The starting design is a 116-residue nanobody that sits against a mostly helical surface of its target, a tetratricopeptide repeat-containing protein from Desulfovibrionaceae. All structures here are computed, so every effect on binding is a prediction rather than a measurement.

Target sequence: MSMNNSTQNDQIEEALAQLEEHLKECKNNDDSKGRGLTLFEMAQIEISRDNKEKALLMLIEAYSLVKDLGDLSYICPIGELLGQLLYVSGSREEGLNMVREAFVGLKEMGSDDEAANTENLMDAMLAHSLANPLPAPDAE

Starting nanobody: EVQLVESGGGLVQPGRSLTLSCAASGFDVSDLVNGWYRQAPGKQRELVAAIADGRTAAADSVKGRFTISRDNAKNSIYLQMNSLRPEDTALYYCAAYDMDLFRFYWGQGTQVTVSS

Modelled complex:
């Protein structure tokens, strides 16, 4: 079934509105896991709308919330996405390291298929880095 | 509706050559990091070769034998495989990584079998 532009915008707006409502509920219930996961999903939508600055702020908060919980099943996917965003934002070493930490965490959980996917991602990011080296830093 | 469709796999004898093709639709291959990956039975999927902005890299195990290339006019990615060995037997996947959307796209794979 093909969707028109109006239907796509309505679906995105409805999804964001539902997530905003869920975020309020998580905050009211002191649900840090729910806040982190909701921010993670909102950030993915903002990335798809080219709002990377907003997505970065959401991912930093989401990552902090799930890191405090210590559950690798949430830390790894959020860190993987945050690492990619940091990489394209100019923090390449930090971004690559964060994706590598996600890979290690997935291996620790025995999530071998997901770890292989993260390794493939690391390969692609490294290939991009070699093909597109950063210019030397200026004094400004 | 991004699609990657591999072709050109088959059964070949050791020492022979094979060219894999990957036709892309729904995006411009020139804007992405493209690669060929392979998965042998019982092994993890591994990078074989990658191309970004006209620069290429190849895994050490295939260096000098396999070459990735890209034809932007045909929106296609190729893998030239020379001096094939039995250990190159695997399912070969075309892949594209979109650094704006942080999405990895995979083809269905094409089987390459190197055997006497």
């Amino acid at each position: 079934m093909s969707m028109n532009n109006s239907t796509q915008n309505d679906q995105i707006e409805e999804a964001l509105a539902q997530l905003e409502e869920h975020l309020k509920e998580c905050k009211n219930n002191d649900d840090s896991k729910g806040r982190g996961l909701t921010l993670f999903e909102m950030a993915q939508i903002e990335i798809s709308r080219d709002n990377k600055e907003k997505a970065l702020l959401m991912l930093i908060e989401a990552y902090s919330l799930v890191k405090d919980l210590g559950d690798l099943s949430y830390i790894c996917p959020i860190g993987e996405l945050l690492g990619q965003l940091l990489y394209v934002s100019g923090s390449r070493e930090e971004g690559l390291n964060m994706v590598r930490e996600a890979f290690v965490g997935l291996k620790e959980m025995g999530s071998d298929d997901e770890a292989a996917n993260t390794e493939n991602l690391m390969d692609a990011m490294l290939a991009h880095s070699l093909a597109n080296p950063l210019p030397a830093p200026d004094a400004e | 509706e991004v699609q990657l469709v591999e072709s050109g796999g088959g059964l070949v004898q050791p020492g022979r050559s094979l060219t894999l093709s990957c036709a892309a639709s729904g995006f411009d291959v020139s804007d992405l990091v493209n690669g060929w990956y392979r998965q042998a039975p019982g092994k993890q999927r591994e990078l074989v070769a990658a191309i970004a902005d006209g620069r290429t890299a190849a895994a050490d195990s295939v260096k000098g034998r396999f070459t990735i290339s890209r034809d932007n006019a045909k929106n296609s990615i190729y893998l030239q495989m020379n001096s094939l060995r039995p250990e190159d037997t695997a399912l070969y996947y075309c892949a594209a990584y979109d650094m704006d959307l942080f999405r990895f796209y995979w083809g269905q794979g094409t089987q390459v079998t190197v055997s006497s």

Residues are numbered sequentially along each chain, without an antibody numbering scheme. The binder's CDR3 loop puts Phe102 among target Ile47, Lys52, Leu81, Gln84, Leu85 and Val88. In the same loop, Tyr97 hydrogen-bonds to target Gln84, and Met99 rests on target Tyr87, Val88 and His128. The target stretch from Asn120 to Asn132 meets the binder's Val33 in CDR1, Asp53 and Arg55 in CDR2, Tyr97 and Phe104 in CDR3, and framework residues Tyr37, Leu47 and Trp106. Each new design is built from, and compared with, the best so far, called the parent.

For R55K with A57M, the predicted binding verdict is favorable. Lys55 stays against target Ala131 but gives up the arginine's hydrogen bond to the backbone of target Leu130. Ala57 has no lasting contact, whereas Met57 reaches target Ala127 and Leu130. Covering that nonpolar patch plausibly outweighs the lost bond, and both substitutions carry forward.

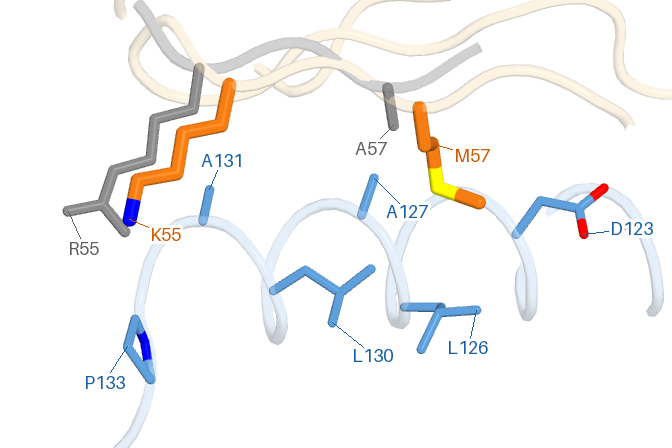
R55K and A57M near target Ala127, Leu130 and Ala131, with old side chains gray, new ones orange and target residues blue. These views use one predicted model apiece and draw its polar contacts as dashes; the text follows the consensus of the predictions, so the two can differ.

The binder bearing Y97I and F102W is predicted to engage the target far less tightly than the parent. It has no reliable placement, so its contacts are unknown. Isoleucine cannot make the tyrosine's hydrogen bond to target Gln84, and tryptophan may be too large for the space around target Leu85 and Val88.

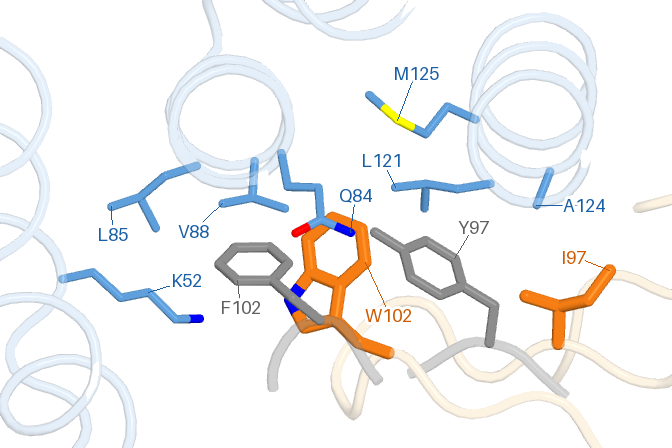
Y97I and F102W with target Gln84, Leu85, Val88 and Leu121.

Pairing M99Y with D100Q brings a large loss in predicted binding. Tyr99 keeps target Val88 and His128 but loses the methionine's contact with target Tyr87, perhaps because a rigid ring adapts poorly. Gln100 retains the backbone hydrogen bond to target Lys52, while shedding both a salt bridge to that lysine and a close approach of like charges at target Asp50.

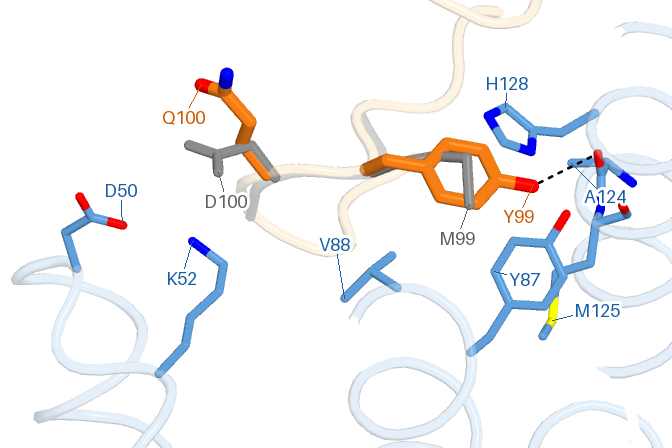
M99Y and D100Q with target Asp50, Lys52, Tyr87 and His128.

Following Y97R and F104I, the nanobody is expected to bind much more weakly, and no dependable pose emerges. In the parent, both aromatic rings lie against target Leu121 and Ala124. A charge and a shorter, branched side chain may be poor cover for that nonpolar surface.

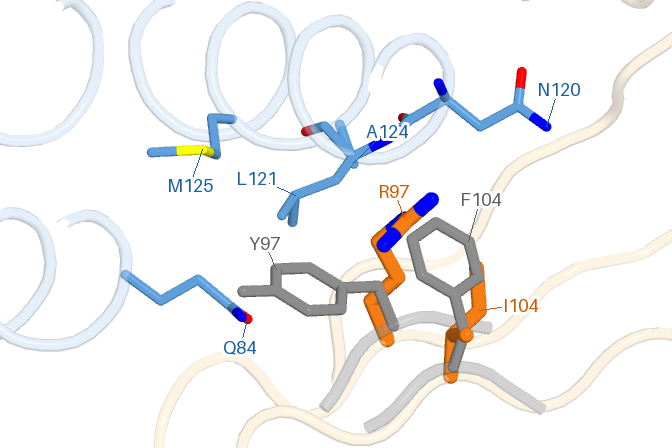
Y97R and F104I with target Gln84, Asn120, Leu121 and Ala124.

What D53I and R103Y do, basically, is reduce predicted binding. Ile53 touches target Asn132 but cannot hydrogen-bond to it as aspartate does, and binder position 103 makes no consistent contact either way. Target Lys52 also loses its salt bridge with binder Asp100 and its packing with binder Phe102, so the cost could arise in either loop.

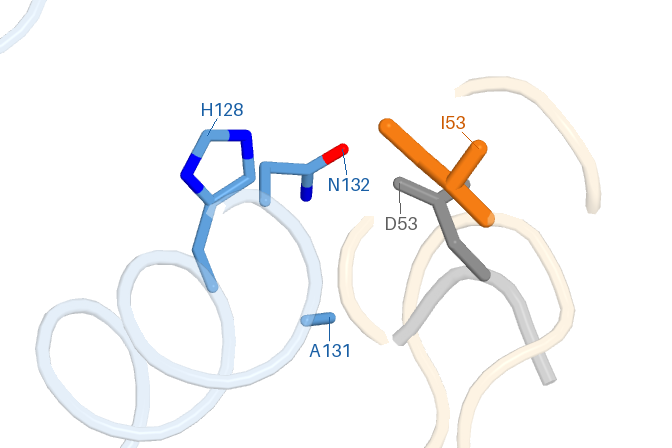
D53I beside target His128, Ala131 and Asn132.

The K55W and F102N design roughly parallels the parent in predicted binding, but it sits differently. Trp55 leaves target Ala131 for Ile60, Tyr63 and Leu82. Asn102 abandons the phenylalanine's hydrophobic patch, hydrogen-bonding to target Glu20 and Lys54 and touching target Met42. The tie therefore says little about whether the original site accepts these side chains, and the parent stays.

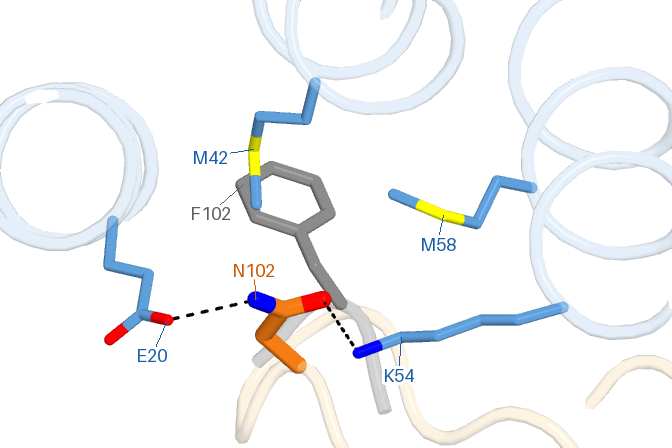
F102N near target Glu20, Met42 and Lys54, with the old binder laid onto the new pose.

Looking at A52Y with F104Y, the computed verdict is neutral. Binder Tyr52 leans on target His128 and Ala131, which alanine only grazes. Tyr104 keeps the phenylalanine's packing and adds a hydrogen bond to the backbone of target Asn120. Elsewhere, binder Tyr37 gains a bond to target Asp123, while binder Val33 loses target His128. The added contacts bring no clear benefit, and neither substitution is kept.

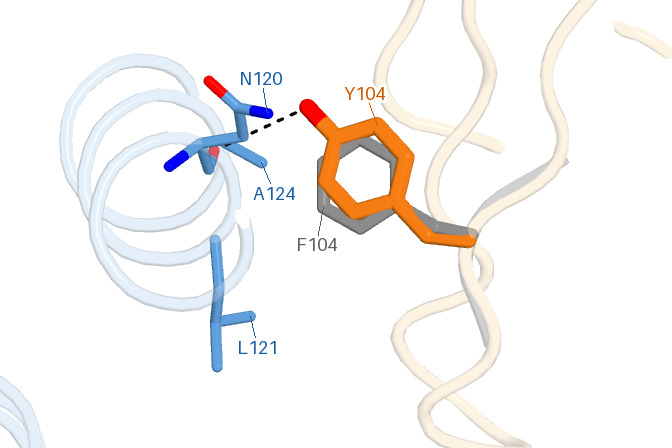
F104Y beside target Asn120, Leu121 and Ala124.

With D100N and F104M, the binder is predicted to hold the target more tightly than the parent does. Asn100 keeps the backbone bond to target Lys52, giving up the salt bridge but removing the negative charge near target Asp50. Met104 retains target Asn120 and loses the ring's packing on Leu121 and Ala124. Relief of repulsion may help, although Gln100 removes the same charge in a design that fares badly, so the contacts do not settle the cause. This becomes the parent.

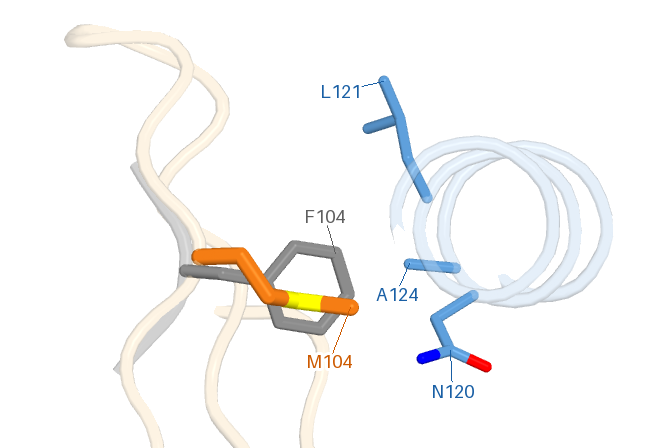
F104M beside target Asn120, Leu121 and Ala124.

Combining V33I and F102I means a steep predicted loss for complex formation. Ile33 touches target Ala124 and His128, just as valine does. Ile102 stays in the hydrophobic patch but no longer reaches target Leu81 or Lys52. A side chain that branches next to the backbone may fit that space poorly, though extra bulk at binder position 33 could also matter.

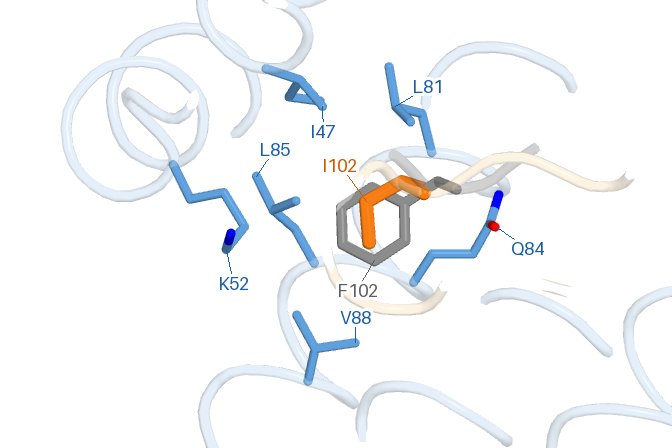
F102I among target Ile47, Leu81, Leu85 and Val88.

After D53N and M99W, modelled binding is far weaker. Asn53 preserves the hydrogen bond to target Asn132, and Trp99 adds target Val88 and Met125 to the parent's contacts with Tyr87 and His128. Binder Arg45, however, loses a hydrogen bond to target Asn117. These changes do not readily explain so large a drop.

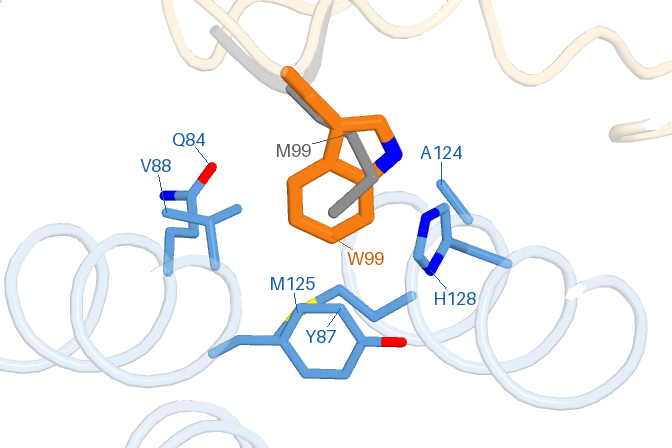
M99W among target Tyr87, Val88, Met125 and His128.

The effect of V33P with Y97F is to cut predicted binding sharply, leaving no trustworthy pose. Phenylalanine lacks the hydroxyl that lets tyrosine bond to target Gln84. Proline may also distort CDR1 where valine meets target Ala124 and His128, so the hydroxyl cannot take the blame alone.

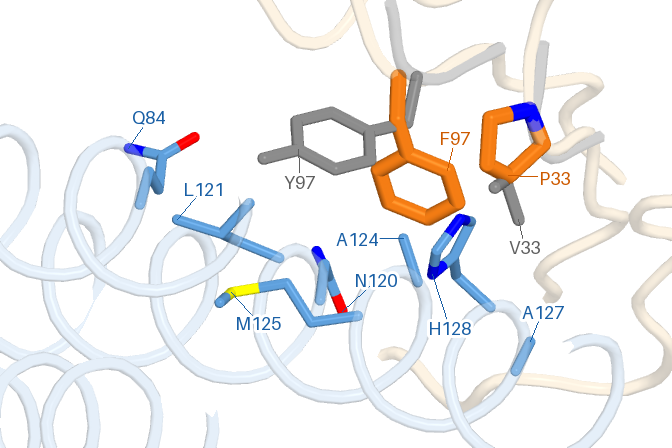
V33P and Y97F laid onto the earlier design's pose, near target Gln84, Ala124 and His128.

The A52D and F102L design outperforms the parent in predicted binding. Binder Asp52 turns a glancing contact into packing on target Ala131 and a hydrogen bond to target Asn132, which binder Asp53 relinquishes. Leu102 keeps the phenylalanine's partners except target Lys52, and unlike isoleucine it reaches target Leu81, suggesting that shape matters more than aromaticity. Binder Gln44 also picks up target Asp112, Asp113 and Ala116, while binder Met104 eases away from target Asn120. Both substitutions carry forward.

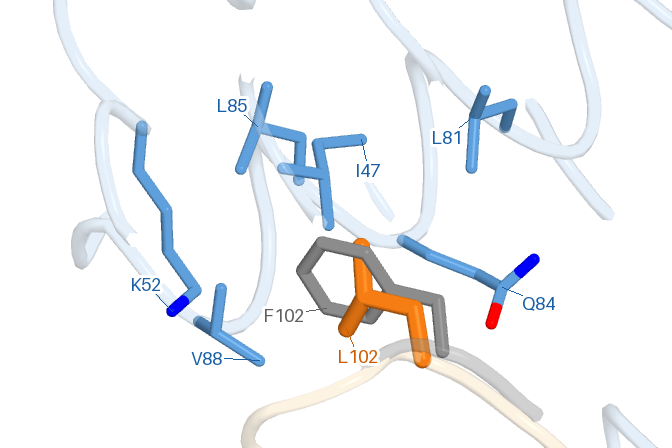
F102L among target Ile47, Leu81, Leu85 and Val88.

For V33M with M104Y, the predicted verdict is strongly unfavorable. Met33 adds target Ala127 to the valine's contacts. Where Met104 only brushes the surface, Tyr104 presses on target Leu121 and bonds to the backbone of target Asn117. Binder Tyr37, though, loses both its hydrogen bond and its packing at target Asn120, so the new contacts may come at the framework's expense.

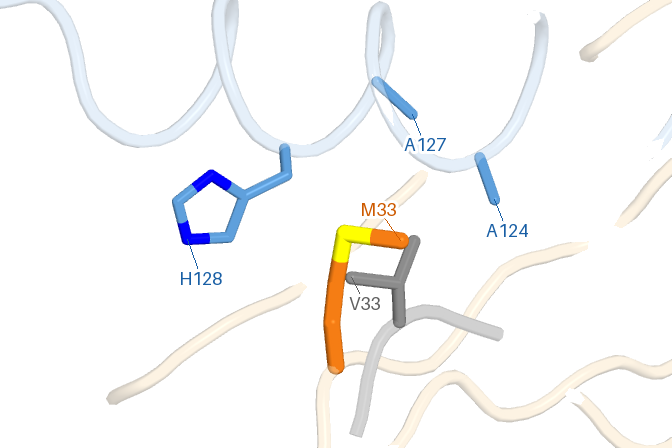
V33M beside target Ala124, Ala127 and His128.

The binder carrying V33M and K55M is expected to engage about as tightly as the parent, which stays in place. Met33 again reaches target Ala127, Met55 touches target Ala131 as lysine does, and binder Gln44 loses its contacts. Since Met33 is tolerated here, the previous loss more likely stems from M104Y or from that particular pairing.

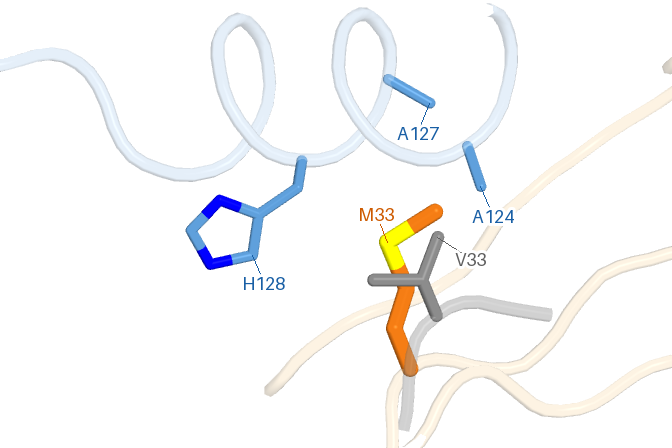
V33M with target Ala124, Ala127 and His128.

Y97S together with M104S brings a large loss in computed binding. Ser97 merely skims target Ala124, losing the tyrosine's bond to target Gln84 and its packing on Leu121 and Met125. Ser104 makes no lasting contact. The binder shifts, with its Tyr37 moving from target Asn120 to Asp123, probably because the small polar side chains leave too little to seat it.

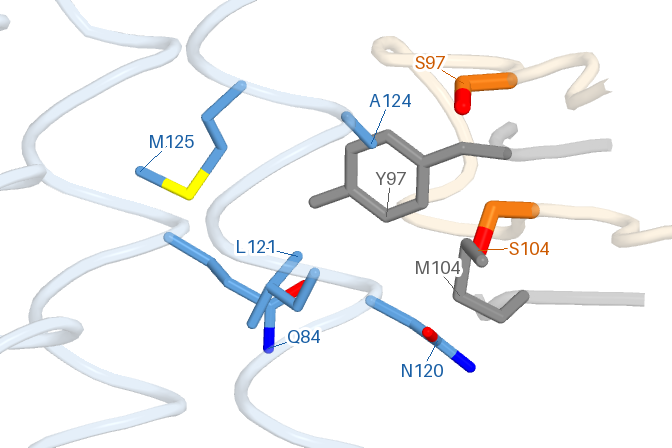
Y97S and M104S with target Gln84, Leu121, Ala124 and Met125.

Following K55I and L102Q, the nanobody is predicted to bind far more weakly, and its placement is uncertain. Isoleucine replaces a lysine that rests on target Ala131, a position that has accepted other side chains. The likelier problem is a polar amide where leucine meets target Ile47, Leu81, Leu85 and Val88.

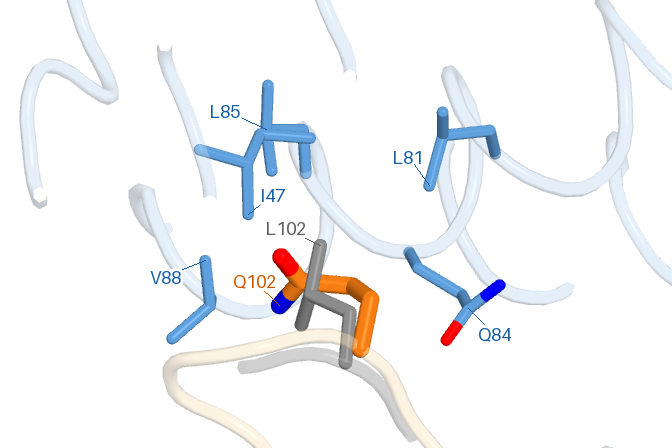
L102Q with target Ile47, Leu81, Leu85 and Val88.

What D52L and M99K do is greatly reduce predicted binding, again without a reliable pose. Leucine cannot reproduce the aspartate's hydrogen bond to target Asn132, and lysine brings a charge to where methionine lies against target Tyr87, Val88 and His128. Either could account for the loss.

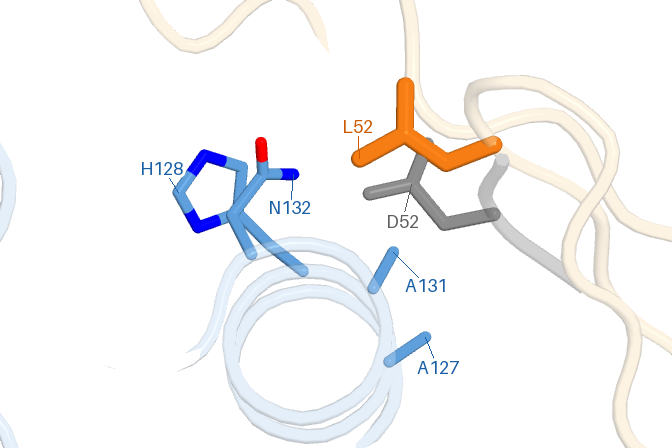
D52L with target Ala127, His128, Ala131 and Asn132.

The best design overall carries A52D, R55K, A57M, D100N, F102L and F104M. Its predicted binding is far better than the starting nanobody's, and its interface is modelled with confidence.

Final nanobody: EVQLVESGGGLVQPGRSLTLSCAASGFDVSDLVNGWYRQAPGKQRELVAAIDDGKTMAADSVKGRFTISRDNAKNSIYLQMNSLRPEDTALYYCAAYDMNLLRMYWGQGTQVTVSS

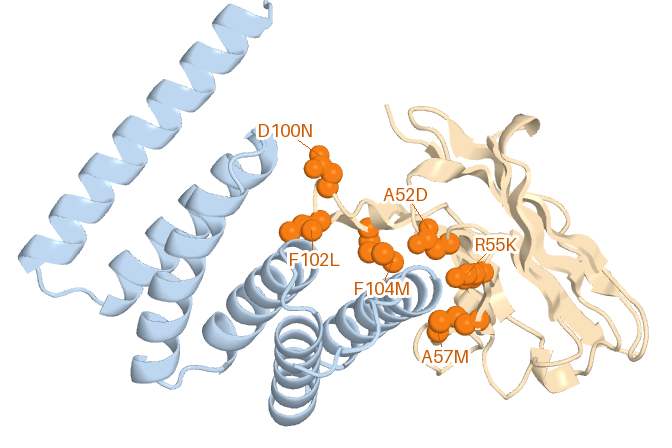
The final complex, with the target pale blue, the binder pale orange and side chains that differ from the start as orange spheres.

Because the substitutions come in pairs, the preferences of single positions remain inferences. The predictions favor a CDR3 core with Tyr97 bonding to target Gln84 while covering Leu121, Ala124 and Met125, a flexible Met99 against target Tyr87, Val88 and His128, and leucine or phenylalanine at 102 reaching target Leu81. Neutral Asn100 beside target Asp50 and Lys52 does well in combination with Met104.

Around that core, they favor the binder's nonpolar Met57 on target Ala127 and Leu130, a CDR2 hydrogen-bonding partner such as Asp52 for target Asn132, and framework Tyr37 held against target Asn120. Binder positions 33 and 55 allow some variation, including methionine. The changes that accompany large predicted losses are the ones to avoid in the binder: replacing Tyr97, putting a ring or a positive charge at 99, and making 102 oversized, polar or branched next to the backbone if the aim is to keep this site. Extra contacts alone do not reliably improve predicted binding.